# A nanobody against an Ottowia dehydratase

The starting design was a nanobody that sat against 4a-hydroxytetrahydrobiopterin dehydratase from Ottowia, using all three CDRs and part of its framework. Every structure and outcome here was computed, and none was measured in an experiment.

Target sequence: MSTLPGWRTTTLNAAPAIEKHWRLPGFRQAMALAQAVADLAEQLNHHPDLLVSYGHCTVRWTTHDAGGVTALDLDAARHTDALAERLGATAHTA

Starting nanobody: EVQLVESGGGLVQAGGSLRLSCAASGSISSVLNIGWYRQAPGKQRVVVASITSGGGTYYSNSVKGRFTISRDNAKNTVYLQMNSLKPEDTAVYYCWLVYEDLEEYWGQGTQVTVSS

In silico complex, binder last:
């Protein structure tokens, strides 16, 4: 059983989700993380919400059909952490 | 630590029914999600059905219309009613839950075998 450091629950459109925020040096690096997560999403056939701004990338996982967070979302979050680490992103912990 | 204990599995003929129960040692009224996964021989564990604290349900396409998930918060128990069983439903069925702190727990599983 692994922890998901920095991931937090949130409610969007009345459904629970988990999300995490990363800092990166600039917009291009934030887009690179978002692209890596998009590639992961295609492999999983399960897609997150992504928000990219200058120096930031936010990833939100949920399973809309289930009305909330499933084990697939937890697995996707773990893979997202590994991608962010390889790309040198710094987690925002609060 | 929360423990999950499944029961109700067994051998049943195609077209038959089974009801699985999952008793949790902790409260299930405040879970983020709780439900059932299954793993057929040589396959990966996949979701079957889940139910949120707000009562929203999810069913995989392969079981929609045949399986029904329900919960009894007073007994800390979740149920899976399985009707119109098919041989392809043969698998080990696992209870699963996750709390808001994102700690997840799995049961040890119960075998369901559907003969033709």
């Amino acid at each position: 059983m692994s922890t998901l450091p920095g991931w937090r629950t949130t409610t969007l459109n009345a459904a629970p989700a988990i999300e995490k925020h990363w800092r990166l040096p600039g917009f291009r690096q934030a887009m690179a993380l978002a692209q890596a997560v998009a590639d992961l999403a295609e492999q999983l056939n399960h897609h997150p919400d992504l928000l990219v701004s200058y120096g930031h990338c936010t990833v939100r996982w949920t399973t809309h059909d289930a009305g909330g967070v499933t084990a697939l979302d937890l697995d996707a979050a773990r893979h997202t952490d590994a991608l962010a680490e390889r790309l040198g992103a710094t987690a925002h912990t609060a | 630590e929360v423990q999950l204990v499944e029961s109700g599995g067994g051998l049943v003929q195609a077209g038959g029914s089974l009801r699985l129960s999952c008793a949790a040692s902790g409260s299930i009224s405040s879970v983020l999600n709780i439900g059932w996964y299954r793993q057929a021989p040589g396959k990966q564990r996949v979701v079957v059905a889940s139910i949120t604290s707000g009562g929203g349900t999810y069913y995989s396409n392969s079981v929609k219309g045949r399986f029904t998930i329900s919960r009894d918060n007073a007994k800390n128990t979740v149920y899976l009613q399985m009707n119109s069983l098919k041989p392809e439903d043969t698998a080990v069925y696992y209870c699963w839950l996750v709390y808001e702190d994102l700690e997840e727990y799995w049961g040890q599983g119960t075998q369901v075998t559907v003969s033709s």

Numbering is sequential along each chain, not by an antibody scheme. The binder's CDR1 lay against the target's Thr9 and Val69, CDR2 against Asp65 and Ala66, and the framework against Ala71. CDR3 stretched from Thr70 and the helix bearing Leu74 and Arg78 to the target's N-terminal region. Each trial altered the best design so far, called the parent.

## The flanks of CDR3

For trial 1, tryptophan 96 to histidine with glutamate 104 to isoleucine, the model expected binding to fall sharply. The binder's Trp96 had packed against the target's Thr70 and Ala71, while Glu104 had touched Leu74 and formed a salt bridge with Arg78. The variant could not be placed reliably, so the cost of shrinking the ring could not be separated from that of losing the charge.

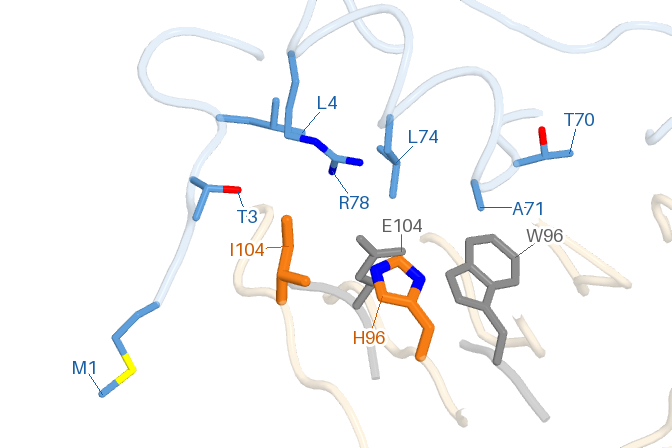
Changes to His96 and Ile104 near the target's Thr70, Ala71, Leu74 and Arg78, with old side chains gray, new ones orange and target residues blue. Here and below, any dashes link polar atoms that lie close in one sampled model; only those that persist from model to model count as bonds in the text.

## CDR2 and CDR1 at the target's loop and helix

In trial 2, tyrosine 58 to isoleucine made the binder a better predicted partner. This CDR2 side chain left the target's Asp65 and Ala66 for Thr70 and Leu72, where a compact hydrophobic group probably fitted well. The pose shifted, and framework Tyr37 traded its hydrogen bond to the target's Ala71 backbone for one to Asp75. This became the parent.

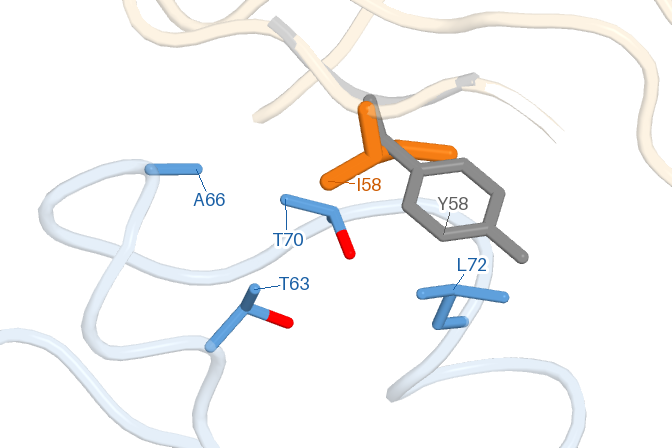
Tyrosine 58 to isoleucine near the target's Ala66, Thr70 and Leu72, with the old binder laid onto the new pose.

Trial 3 modified CDR1 through serine 30 to asparagine and asparagine 33 to alanine, and predicted affinity rose. Position 30 made no lasting contact either way. Ala33 gave up hydrogen bonds to the target's Val69 and Ala71 backbone and simply packed on Val69 and Thr70. The binder's Val47 now reached Leu72, and Ser50 packed on Thr70 and Ala71. A smaller residue may have allowed closer seating, though neither change was tested alone. Both were carried forward.

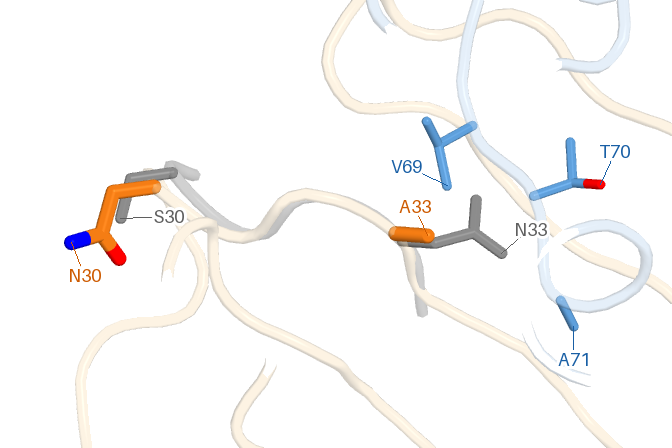
Changes to Asn30 and Ala33, with the target's Val69, Thr70 and Ala71.

## Position 102 and the CDR2 face

For trial 4, leucine 102 to methionine, the model expected binding to hold. This CDR3 residue stayed on the target's Trp7 and Ile18 and exchanged Arg8 for Leu4. The greasy patch seemed to accept either side chain, and the parent kept its leucine.

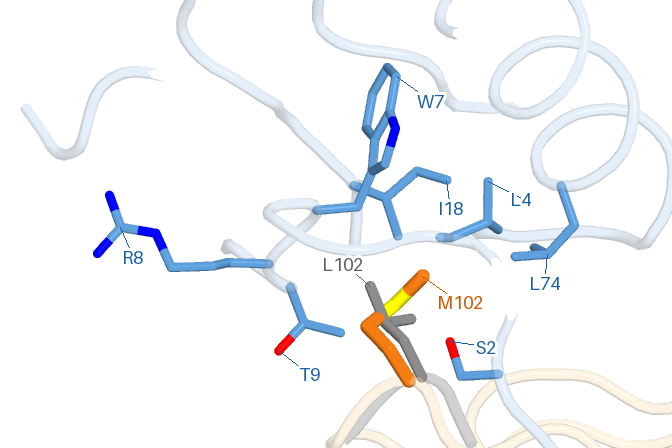
Leucine 102 to methionine among the target's Leu4, Trp7, Arg8 and Ile18.

In trial 5, isoleucine 58 to valine and leucine 102 to histidine made predicted binding much worse. Val58 still touched the target's Thr70 and Leu72. His102 gained hydrogen bonds to Thr9 and the Trp7 backbone but lost Ile18. A polar ring may have been a poor trade for hydrophobic packing, although the shorter valine could also have contributed.

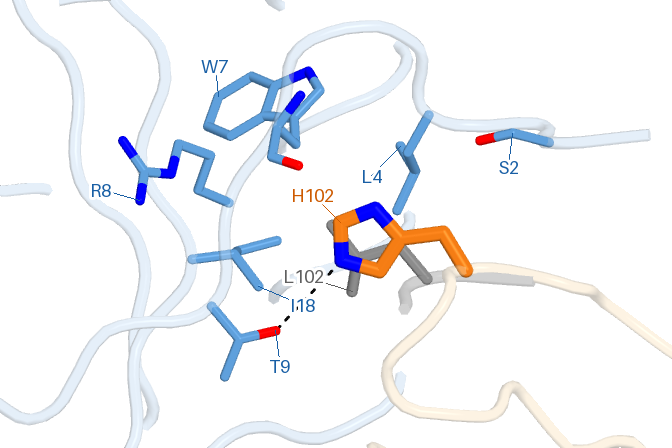
Leucine 102 to histidine beside the target's Trp7, Thr9 and Ile18.

Trial 6 altered CDR2 through threonine 52 to arginine, and modelled affinity fell steeply. Thr52 had packed on the target's Ala66 and Gly68 and hydrogen-bonded to the Ala66 backbone. Arginine engaged Gly67 instead, and the binder's Tyr37 lost Asp75. The long side chain was probably too large for so close an approach.

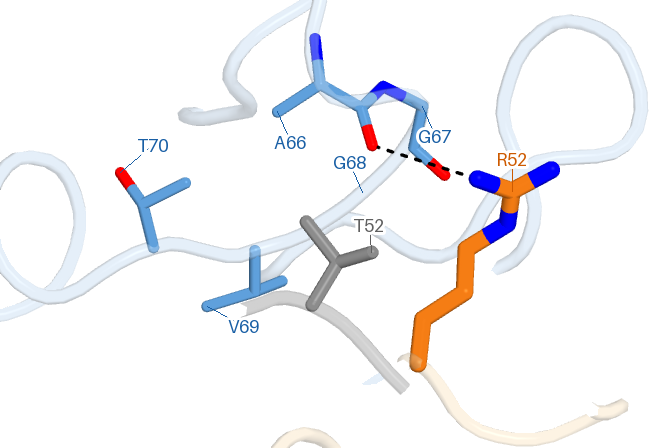
Threonine 52 to arginine beside the target's Ala66, Gly67 and Gly68.

For trial 7, tyrosine 99 to leucine with leucine 102 to methionine, the model expected little difference in binding. Neither residue at 99 held onto the target. Met102 again packed on the target's Leu4, Trp7 and Ile18, and added a backbone hydrogen bond to Ser2, to no evident benefit. The parent stayed.

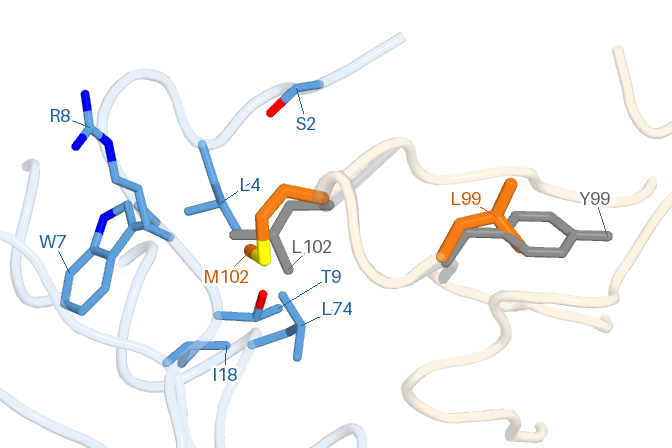
Changes to Leu99 and Met102, with the target's Ser2, Leu4, Trp7 and Ile18.

In trial 8, isoleucine 58 to threonine, leucine 102 to asparagine and glutamate 104 to aspartate made a far weaker predicted binder. The pose moved, and Thr58 left the target's Thr70 and Leu72 for Ala66. Asn102 hydrogen-bonded to the Trp7 backbone but lost Ile18, and Asp104 touched Leu74 without the Arg78 salt bridge. Any of these losses could have mattered.

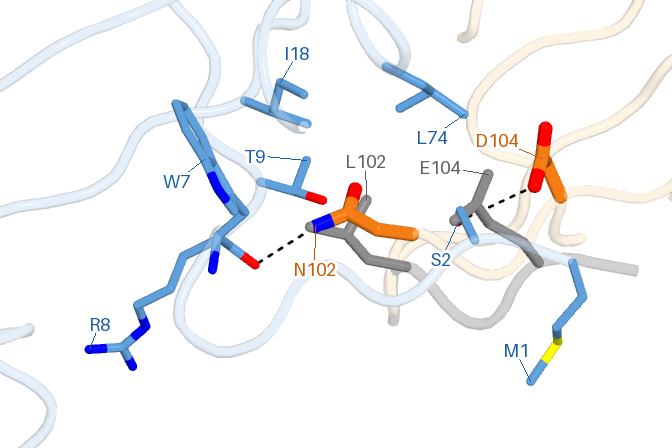
Changes to Asn102 and Asp104, with the target's Trp7, Ile18 and Leu74.

Trial 9 changed CDR2 through serine 50 to proline, and computed affinity dropped heavily. Serine had packed on the target's Thr70 and Ala71 and hydrogen-bonded to the Ala71 backbone. Proline, which cannot donate a hydrogen bond, touched only Ala66, and the binder's Ala33 came off Val69 and Thr70. The serine apparently helped seat this whole face.

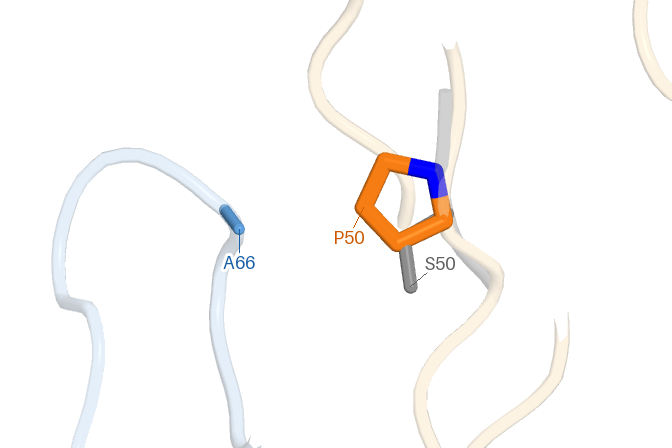
Serine 50 to proline near the target's Ala66, with the old binder laid onto the new pose.

For trial 10, glycine 56 to arginine, the model expected binding to fall. The CDR2 glycine had only grazed the target's Ala66, whereas arginine packed on it and hydrogen-bonded to the Asp65 backbone. However, the binder's Tyr37 lost Asp75, and Thr52 lost its bond to Ala66. The new contacts seemed to come at the expense of better ones.

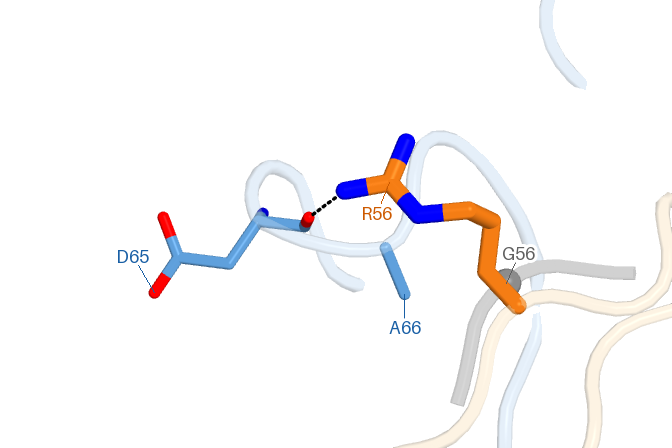
Glycine 56 to arginine beside the target's Asp65 and Ala66.

## CDR3 at the N-terminus, and the face around Thr70

In trial 11, aspartate 101 to serine, leucine 102 to methionine and glutamate 103 to valine improved predicted binding. Position 101 stayed out of steady contact. Val103 packed on the target's Met1 and Thr3, where glutamate had merely brushed Ser2. The backbones of the binder's Met102 and Glu104 paired with those of the target's Leu4 and Ser2, much as neighbouring strands do. Methionine alone had been neutral, so the gain probably needed at least one other change, perhaps the strand-favoring valine. All three entered the parent.

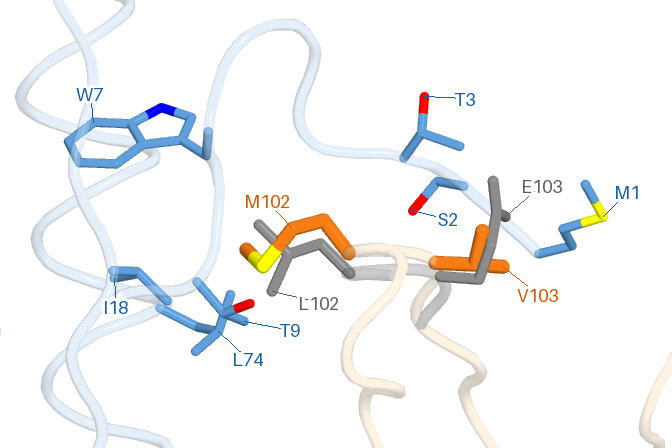
Changes to Met102 and Val103, with the target's Met1, Ser2, Thr3 and Trp7.

Trial 12 brought in serine 50 to threonine, glutamate 100 to aspartate and glutamate 104 to histidine, and predicted affinity fell a long way. Thr50 kept the target's Thr70 but lost Ala71. His104 packed on Ser2 and Leu74, without the hydrogen bonds to Ser2 or the salt bridge to Arg78. Asp100 gained a backbone hydrogen bond to Thr9, which presumably could not offset losses at both sites.

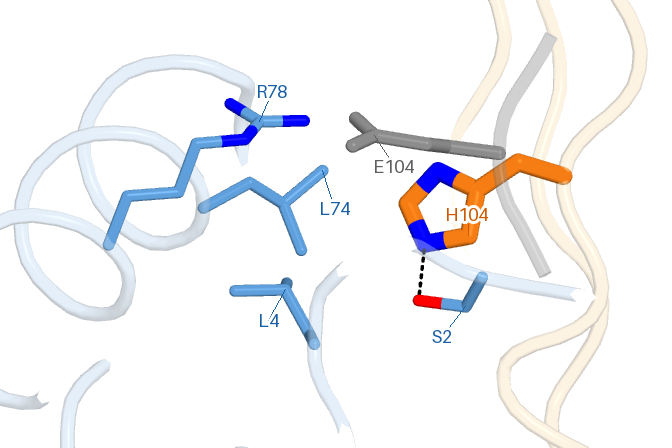
Glutamate 104 to histidine among the target's Ser2, Leu4, Leu74 and Arg78.

For trial 13, serine 50 to aspartate with glutamate 104 to aspartate, the model expected a large fall in binding. The direct contacts explained little, since Asp50 kept the target's Thr70 and Ala71 and Asp104 kept the Arg78 salt bridge. Still, the backbone pairing at 104 slid from Ser2 to Met1, and the binder's Ala33 lost Val69 and Thr70. Burying a charge at 50 may also have been costly.

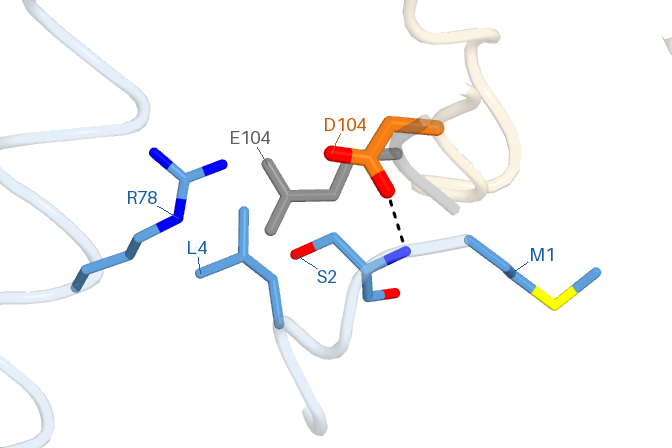
Glutamate 104 to aspartate near the target's Met1, Ser2 and Arg78.

In trial 14, serine 50 to arginine, isoleucine 58 to aspartate and valine 103 to phenylalanine left predicted binding far worse. No dependable pose emerged. Charges had replaced residues packed against the target's Thr70, Ala71 and Leu72, and a large ring had replaced the valine on Met1 and Thr3, so the cause remained unresolved.

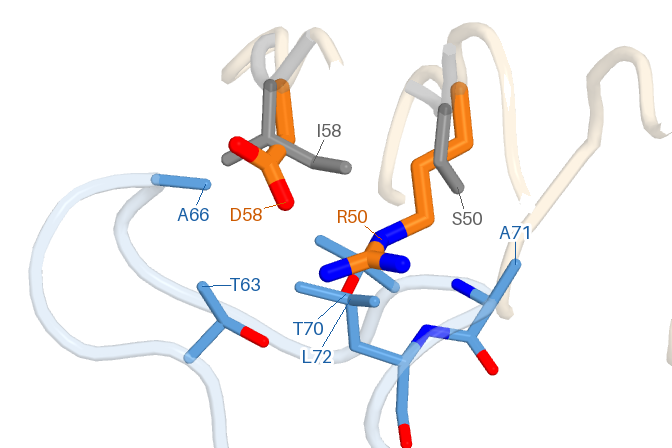
Changes to Arg50 and Asp58 near the target's Thr70, Ala71 and Leu72, with the variant laid onto the parent's pose.

Trial 15 altered CDR1 through alanine 33 to isoleucine, and modelled affinity declined. Isoleucine kept the target's Thr70 but lost Val69, and the binder's Tyr37 came away from Ala71 and Asp75. As with the original asparagine, the extra bulk may have hindered close seating.

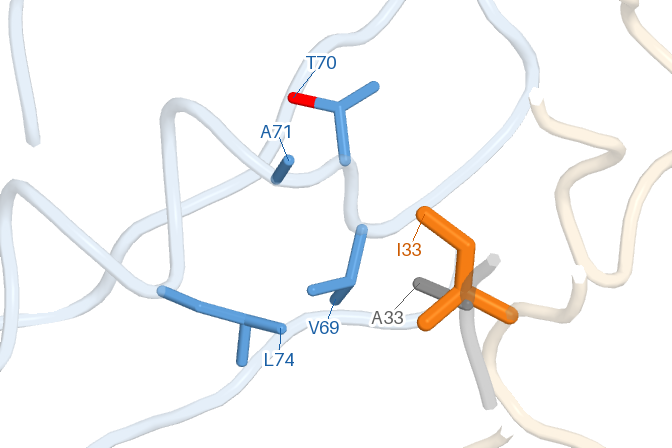
Alanine 33 to isoleucine beside the target's Val69, Thr70 and Ala71.

For trial 16, threonine 57 to phenylalanine with glutamate 104 to proline, the model expected binding to fall severely. It found no convincing placement. The binder's Thr57 had hardly touched the target's Ala66, while Glu104 had held Ser2 and Arg78. Proline lacks both the charge and the backbone NH, making it the likelier cause, though it was not isolated.

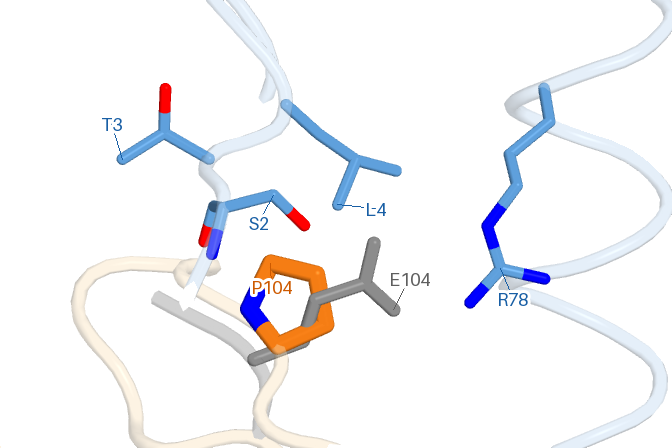
Glutamate 104 to proline near the target's Ser2, Leu4 and Arg78, with the variant laid onto the parent's pose.

## What the target wants

The best design came from trial 11 and carried Asn30, Ala33, Ile58, Ser101, Met102 and Val103. It was predicted to bind far better than the start, with a confidently modelled interface.

Final nanobody: EVQLVESGGGLVQAGGSLRLSCAASGSISNVLAIGWYRQAPGKQRVVVASITSGGGTIYSNSVKGRFTISRDNAKNTVYLQMNSLKPEDTAVYYCWLVYESMVEYWGQGTQVTVSS

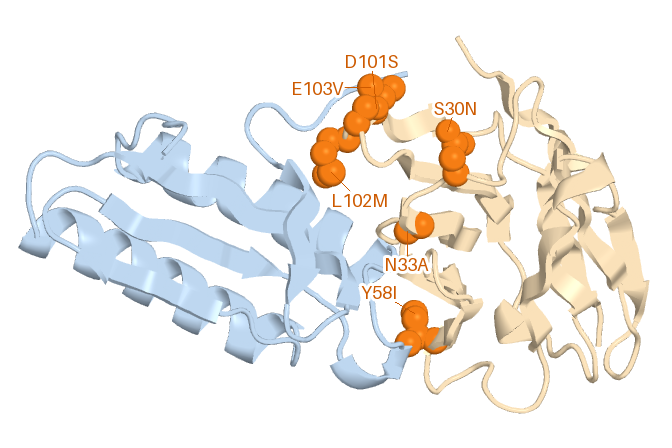
The final complex, with the target pale blue, the binder pale orange and side chains that differ from the start as orange spheres.

Against the target's Ala66 to Leu72 stretch, the predictions favored a close fit from small binder residues: alanine at 33, serine at 50, threonine at 52 and glycine at 56. They also favored isoleucine at 58 on the target's Thr70 and Leu72. The binder's Tyr37 hydrogen-bonded to Asp75, with Trp96 and Val98 covering Leu74.

In CDR3, they favored leucine or methionine at 102 on the target's Trp7 and Ile18, along with backbone pairing to the N-terminus, seen with valine at 103. Glutamate at 104 linked the target's Ser2 and Arg78, and every variant lacking it fared far worse, though always alongside other changes.

The predictions argued against bulk at binder positions 33, 52 and 56 and proline at 50. Less certainly, they disfavored other replacements at 50 and polar residues at 58 or 102. New hydrogen bonds did not help when the existing packing was lost.